# Changing a minibinder along the N-terminal helix of YigI

The surface covered by this binder lay mostly along the N-terminal helix of YigI, a medium/long-chain acyl-CoA thioesterase from Actinomycetes. There, small hydrophobic side chains sat among aspartates and glutamines, with a threonine-bearing loop nearby. All structures here were models, and the effects on binding were estimated from them without any experimental test.

Target sequence: MADDAIVVAQQVLDSQPFSQMLGTRLTRWNAEGITLELDVRPDLLQQHGFVHGGVLCYLADNAVTFAAGQVLGTSVLTASVNLHYLRPAKGEVVIARATTQAKTSGRAVATVEIYAATGGKEYLCAAGSGTVSAIRSEESTSSR

Starting sequence of the 63-residue minibinder: SFTPEELASIDEVAREFLEMYRQNPGLYPTRASVIRALKKAARGVPSARGARIVERLRELLAQ

Computed backbone of the complex, before any changes:
Amino acid sequence: MADDAIVVAQQVLDSQPFSQMLGTRLTRWNAEGITLELDVRPDLLQQHGFVHGGVLCYLADNAVTFAAGQVLGTSVLTASVNLHYLRPAKGEVVIARATTQAKTSGRAVATVEIYAATGGKEYLCAAGSGTVSAIRSEESTSSR
Amino acid sequence: SFTPEELASIDEVAREFLEMYRQNPGLYPTRASVIRALKKAARGVPSARGARIVERLRELLAQ
């Protein structure tokens, strides 16, 4: 549909101070979904040397929102995120892959999987879903 | 060169950047600043496509 919409998505990411601080990159944007990646640094670790669960939650939140943005547009807010931690995340890169599963005119549901990777080898660390709502004015939320 | 569908997509993106510019003066204090932001964000698309989006935004800003 809108291959050029990646340009808007990239600017949304570039305008997020928190994502810029973390170094999050948008590495895939196509009909099958989106991918966000970030490099693991010591300041992202929890006390046992794994990637902090809060970083994984951030990636899930942002990834479901970007996936939903493919079908709702750029003016959106996350309404809910649910994430299940399956394995401790240890690696050089953390990867979030998200896909929109369903939508209405003002809301979408997306799923997300979080992977930890080293040397191109990756394993699943967490999985979840979220809902995302369009934040449009009441008078412009639908065509008339 | 570009099909009507591609031109419509290019116009849609340019109009999104125009809206960002108009709604966020602290982030985009000048027309040049939003054009730089677009050029940076467009590095992931083919250069001819990115250049056309920039051209369209310049046209819209001039209106």

Initially, the binder's Val13, Phe17, Ala41, Ala42 and Val45 gathered around target Val7. Binder Ser9, Glu16 and Tyr28 hydrogen-bonded to target Asp4, Thr74 and Gln11, respectively, and binder Arg49 formed a salt bridge with Asp4. Each mutant of the binder was compared with the parent sequence, meaning the best design up to that point.

## 1. Lysine in place of Gly44

Computed binding went up with lysine in place of Gly44, in helix 2. Glycine had made no steady target contact, whereas lysine lay against target Ile6 and Gln10 and hydrogen-bonded to the backbone of Leu26. That added reach probably outweighed the lost contact between binder Ala42 and target Val7. Lys44 entered the parent sequence.

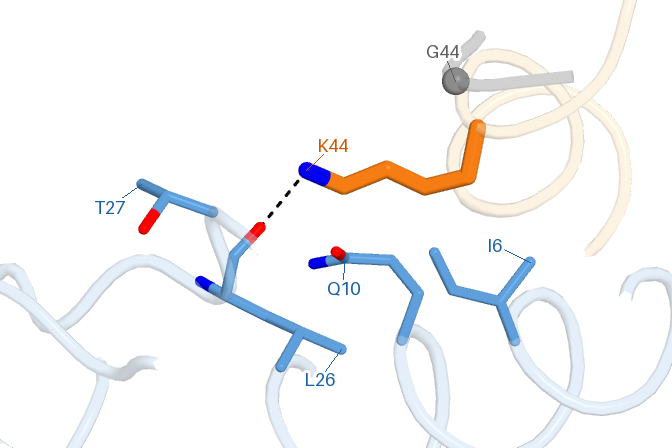
Lysine (orange) in place of Gly44 (gray), with target Ile6, Gln10, Leu26 and Thr27 in blue. These views use one predicted model apiece and draw its polar contacts as dashes; the description keeps to bonds found in a majority of the models.

## 2. Asparagine in place of Arg49

Asparagine in place of Arg49, in helix 3, left the prediction about level. The salt bridge to target Asp4 became a hydrogen bond, while binder Lys44 gained a salt bridge to target Asp14 and the hydrophobic contacts shifted. Gains and losses may have balanced, and the parent sequence stayed as it was.

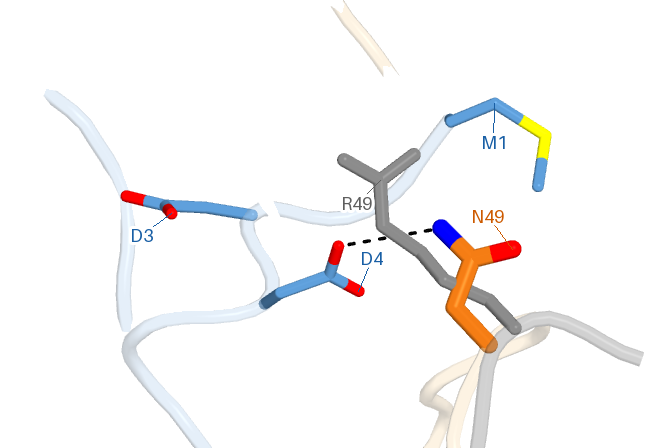
Asparagine in place of Arg49, with target Met1, Asp3 and Asp4.

## 3. Tyrosine in place of Ser9

The mutant with tyrosine in place of Ser9, in helix 1, came out behind in the prediction. Serine's hydrogen bond to target Asp4 gave way to packing against Ala2. Tyrosine also has a hydroxyl, but probably held it too far out to meet the same carboxylate. Ser9 stayed.

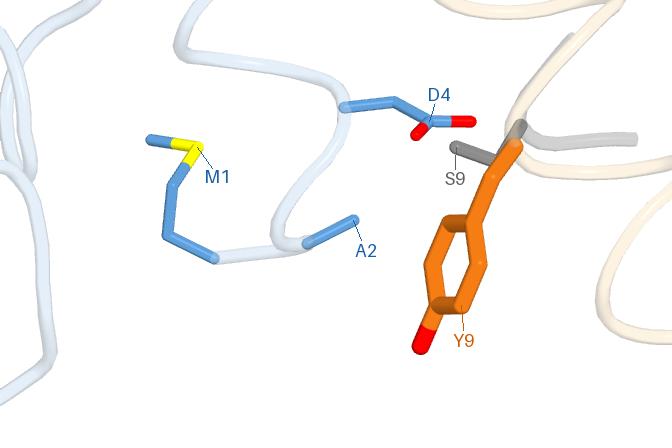
Tyrosine in place of Ser9, with target Met1, Ala2 and Asp4.

## 4. Valine in place of Phe17, asparagine in place of Arg49

Valine in place of Phe17 in helix 1, together with asparagine in place of Arg49, was strongly disfavored by the calculation and dropped. Phenylalanine had touched target Val7, Val8 and Gln11, but the mutant could not be placed reliably on the target. Since Asn49 alone had been tolerated, suspicion fell on valine, whose branched side chain suits helices poorly, or on the combination.

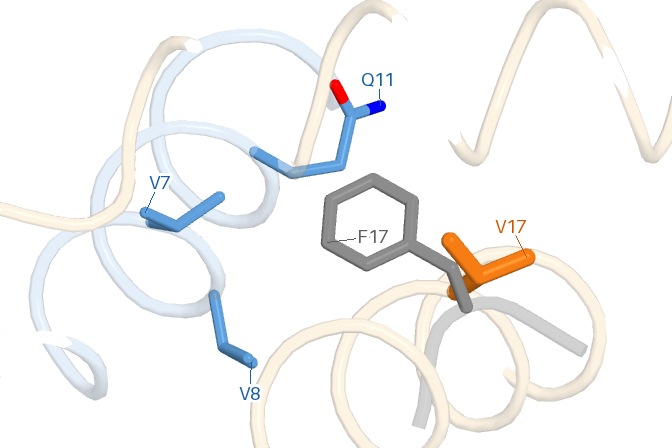
Valine in place of Phe17, overlaid on the parent's pose, with target Val7, Val8 and Gln11.

## 5. Leucine in place of Ala41, tryptophan in place of Arg49

With leucine in place of Ala41 in helix 2 and tryptophan in place of Arg49, computed binding fell sharply. No trustworthy arrangement of the complex emerged. Leucine may have crowded the spot where alanine met target Val7, Gln10 and Gln11, and tryptophan had no charge to offer Asp4. Neither change was tested alone, and neither was kept.

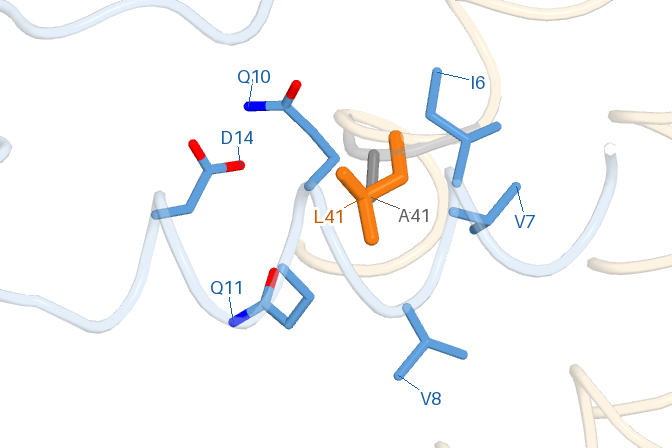
Leucine in place of Ala41, overlaid on the parent's pose, near target Val7, Gln10 and Gln11.

## 6. Valine in place of Gln23, lysine in place of Arg49

The calculation favored valine in place of Gln23, in helix 1, combined with lysine in place of Arg49. Lysine preserved the packing and salt bridge with target Asp4, while position 23 had no lasting target contact before or after. The contacts did not explain the gain, and neither change could claim it alone. Both were carried forward.

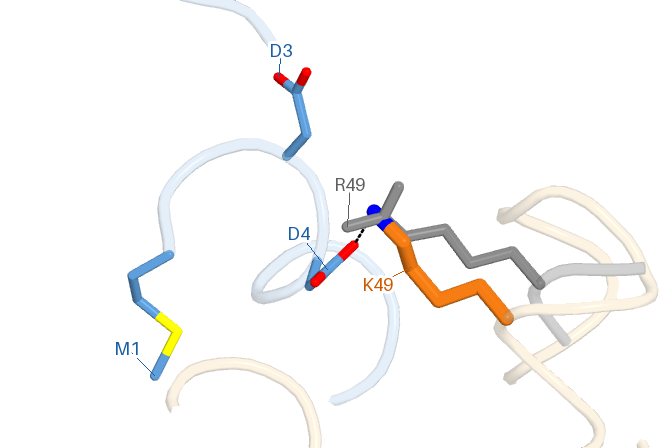
Lysine in place of Arg49, with target Met1, Asp3 and Asp4.

## 7. Threonine in place of Val45

The modelled interface deteriorated badly with threonine in place of Val45, in the loop after helix 2. The residue's contact moved from target Val7 to Ile6 and Gln10, and binder Lys44 left target Ile6 and Leu26 for Asp14. Threonine resembles valine in shape, so the likely cost was a hydroxyl on a hydrophobic patch. Val45 remained.

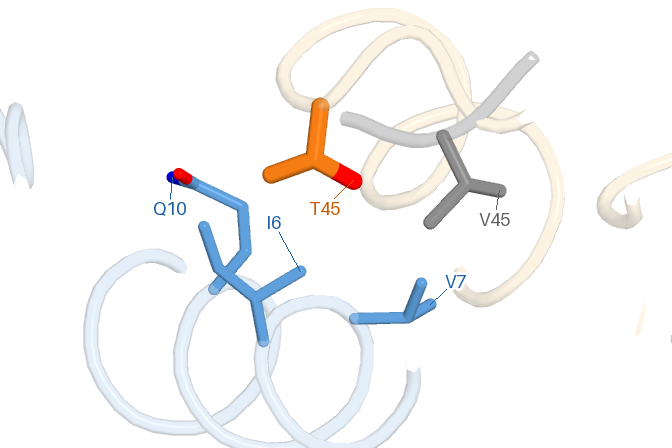
Threonine in place of Val45, with the parent overlaid on the new pose, near target Ile6, Val7 and Gln10.

## 8. Asparagine in place of Ala41

Asparagine in place of Ala41 was expected to hurt and was set aside. It retained alanine's contacts with target Val7, Gln10 and Gln11 and added a hydrogen bond to Gln11, while binder Lys40 paired with target Asp14. These additions did not account for the decline. Perhaps fitting a larger, polar group here cost more than the new bonds repaid.

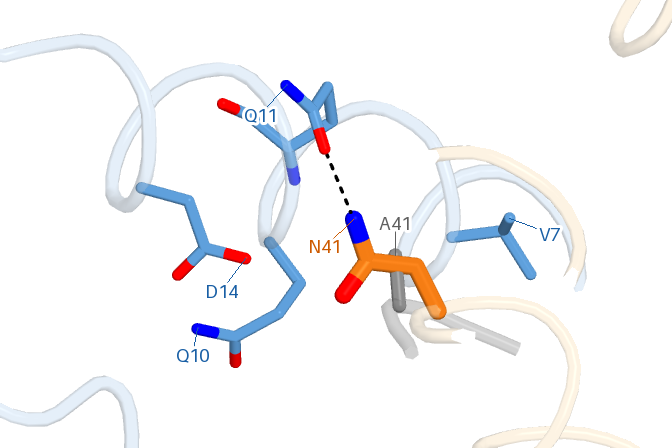
Asparagine in place of Ala41, with target Val7, Gln10, Gln11 and Asp14.

## 9. Leucine in place of Lys44

Leucine in place of Lys44 sent computed binding down. It still rested on target Ile6 and Gln10, but its hydrocarbon side chain could not hydrogen-bond to the Leu26 backbone, suggesting that a polar tip mattered. Binder Ala41 also lost touch with target Gln10. Lys44 was retained.

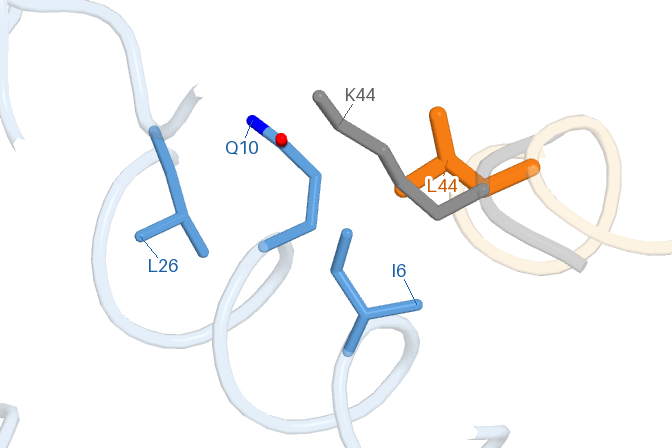
Leucine in place of Lys44, with target Ile6, Gln10 and Leu26.

## 10. Glutamine in place of Lys44

The prediction hardly moved with glutamine in place of Lys44. Glutamine kept the packing against target Ile6 and Gln10 and the bond to the Leu26 backbone, and added a hydrogen bond to Gln10. A long hydrogen-bond donor apparently sufficed, even without a charge. The parent sequence kept lysine.

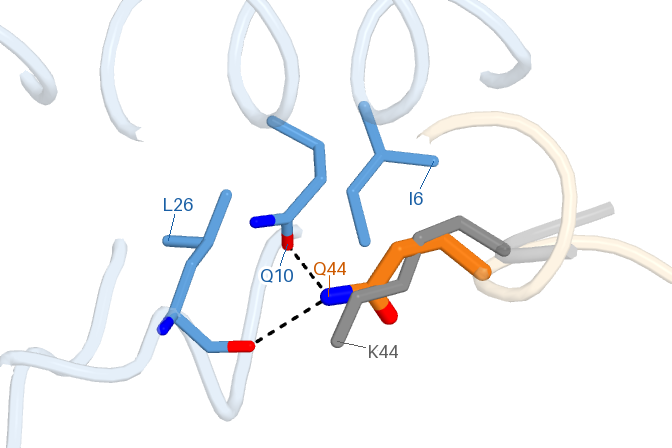
Glutamine in place of Lys44, with target Ile6, Gln10 and Leu26.

## 11. Serine in place of Phe17

Serine in place of Phe17 came out ahead in the prediction. The ring's packing against target Val7, Val8 and Gln11 was replaced by a hydrogen bond to Gln11. Binder Val13 reached target Ala5, binder Met20 reached target Val12, and binder Glu16 bonded to the backbone of target Thr74, although some other contacts with target Ile6 and Val7 disappeared. A small polar residue may have let helix 1 settle more comfortably. Ser17 joined the parent sequence.

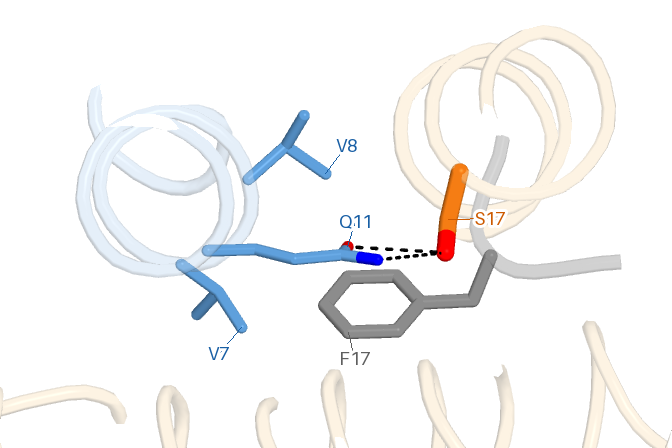
Serine in place of Phe17, with target Val7, Val8 and Gln11.

## 12. Asparagine in place of Lys49

The calculation disfavored asparagine in place of Lys49, so lysine stayed. The salt bridge to target Asp4 became a hydrogen bond, and binder Ile53 gained contact with that aspartate. In mutant 2, asparagine had been tolerated alongside a new salt bridge elsewhere. None appeared in this background, which may have made the lost charge more costly.

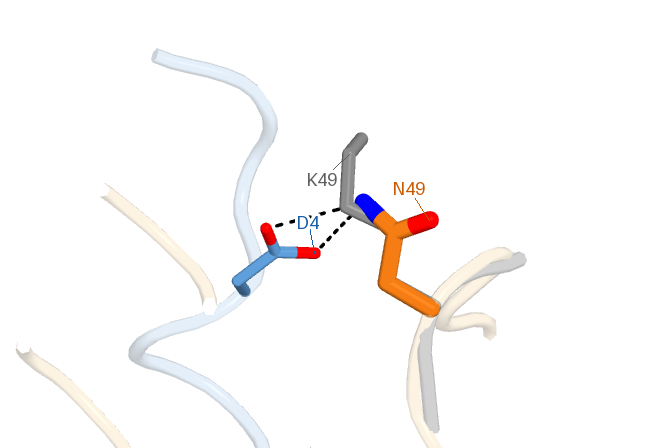
Asparagine in place of Lys49, with target Asp4.

## 13. Asparagine in place of Ala37

Computed binding dropped steeply with asparagine in place of Ala37, in helix 2. Alanine had simply rested against target Gln11, and asparagine added hydrogen bonds to Gln11 and Ser15. However, binder Val13 lost target Ala5, and binder Glu16 and Met20 each lost a contact with target Thr74. The larger side chain may have unseated helix 1, and the change was discarded.

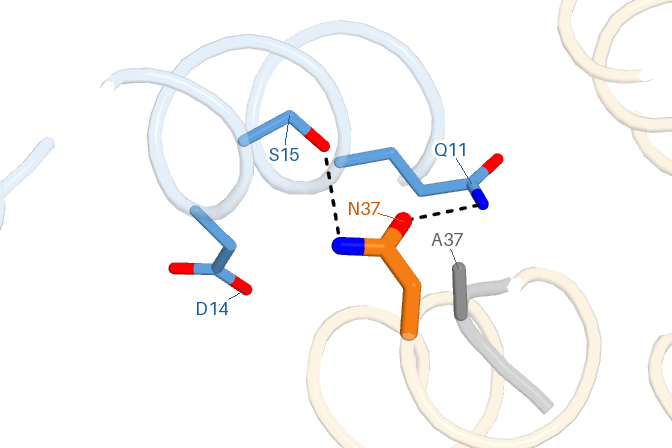
Asparagine in place of Ala37, with target Gln11, Asp14 and Ser15.

## 14. Phenylalanine in place of Val34

With phenylalanine in place of Val34, in helix 2, the modelled interface deteriorated. Both residues only grazed target Gln11. Contacts with target Ile6 and Val7 returned elsewhere, but binder Val13 left target Ala5 and Val8, and binder Glu16 lost its bond to the target's Thr74 backbone. The bulky ring may have acted indirectly, by shifting the binder's helices. Val34 stayed.

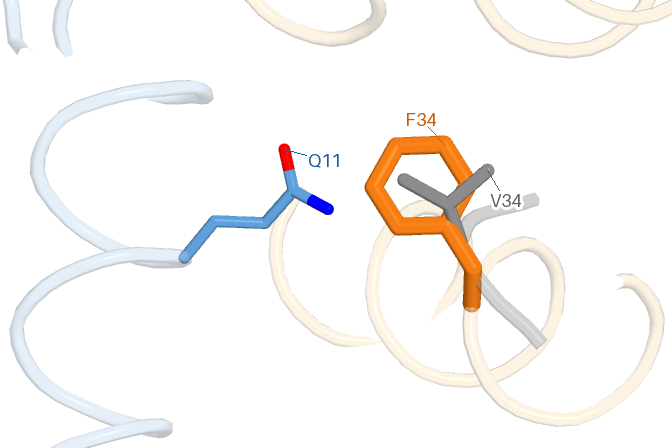
Phenylalanine in place of Val34, with target Gln11.

## 15. Alanine in place of Glu5

Alanine in place of Glu5, early in helix 1, fell behind in the prediction and was not adopted. Neither residue touched the target consistently. Binder Glu16 again lost its hydrogen bond to the backbone of target Thr74, though the contacts did not reveal how this distant change had that effect.

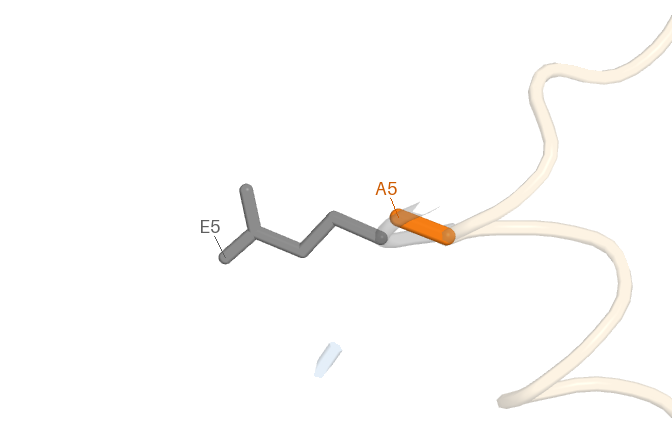
Alanine in place of Glu5, with no target residue near enough to draw.

## 16. Tyrosine in place of Phe2

Computed binding was essentially unchanged by tyrosine in place of Phe2, in the binder's N-terminal loop. Neither ring made steady contact with the target. The hydrogen bond from binder Ser9 to target Asp4 disappeared without evident cost, and the parent sequence kept Phe2.

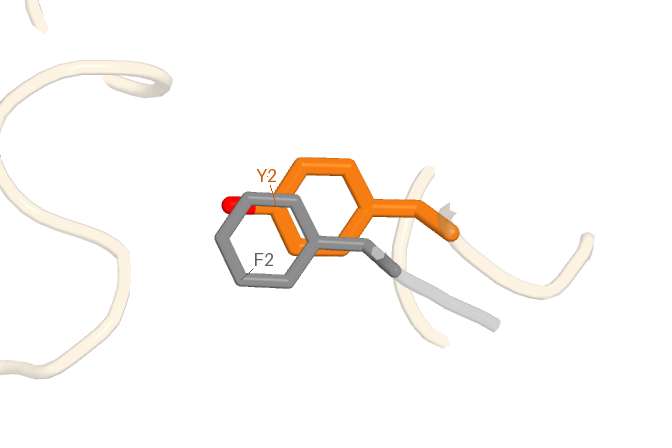
Tyrosine in place of Phe2, with no target residue near enough to draw.

## The final design and what the predictions favored

The best design was mutant 11, which came out far ahead of the start in the prediction. It carried serine in place of Phe17, valine in place of Gln23, lysine in place of Gly44 and lysine in place of Arg49.

Final sequence: SFTPEELASIDEVARESLEMYRVNPGLYPTRASVIRALKKAARKVPSAKGARIVERLRELLAQ

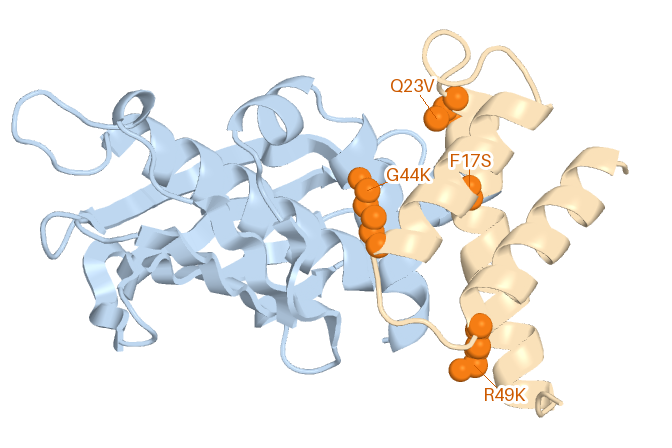
The final complex, with the target pale blue, the binder pale orange and side chains that differ from the start as orange spheres.

Near the start of the target helix, the predictions favored a positive charge at binder position 49 and a short hydrogen-bond donor at 9, both facing target Asp4. Position 44 did best with a long, polar-tipped side chain. In the final model, Lys44 lay against target Gln10 and formed a salt bridge with Asp14, rather than its earlier bond to Leu26.

Between these charged sites, binder Val13, Met20, Leu38 and Val45 covered the target's hydrophobic residues. Target Gln11 took hydrogen bonds from binder Tyr28 and the small Ser17, with Ala37 and Ala41 close against it, while binder Glu16 held the target loop at Thr74.

The predictions argued against enlarging those two alanines, adding bulk at binder positions 9 or 34, making 45 polar, or making 44 purely hydrophobic. Extra hydrogen bonds were no guarantee of better computed binding, which seemed to depend as much on whether a side chain fitted without disturbing its neighbors.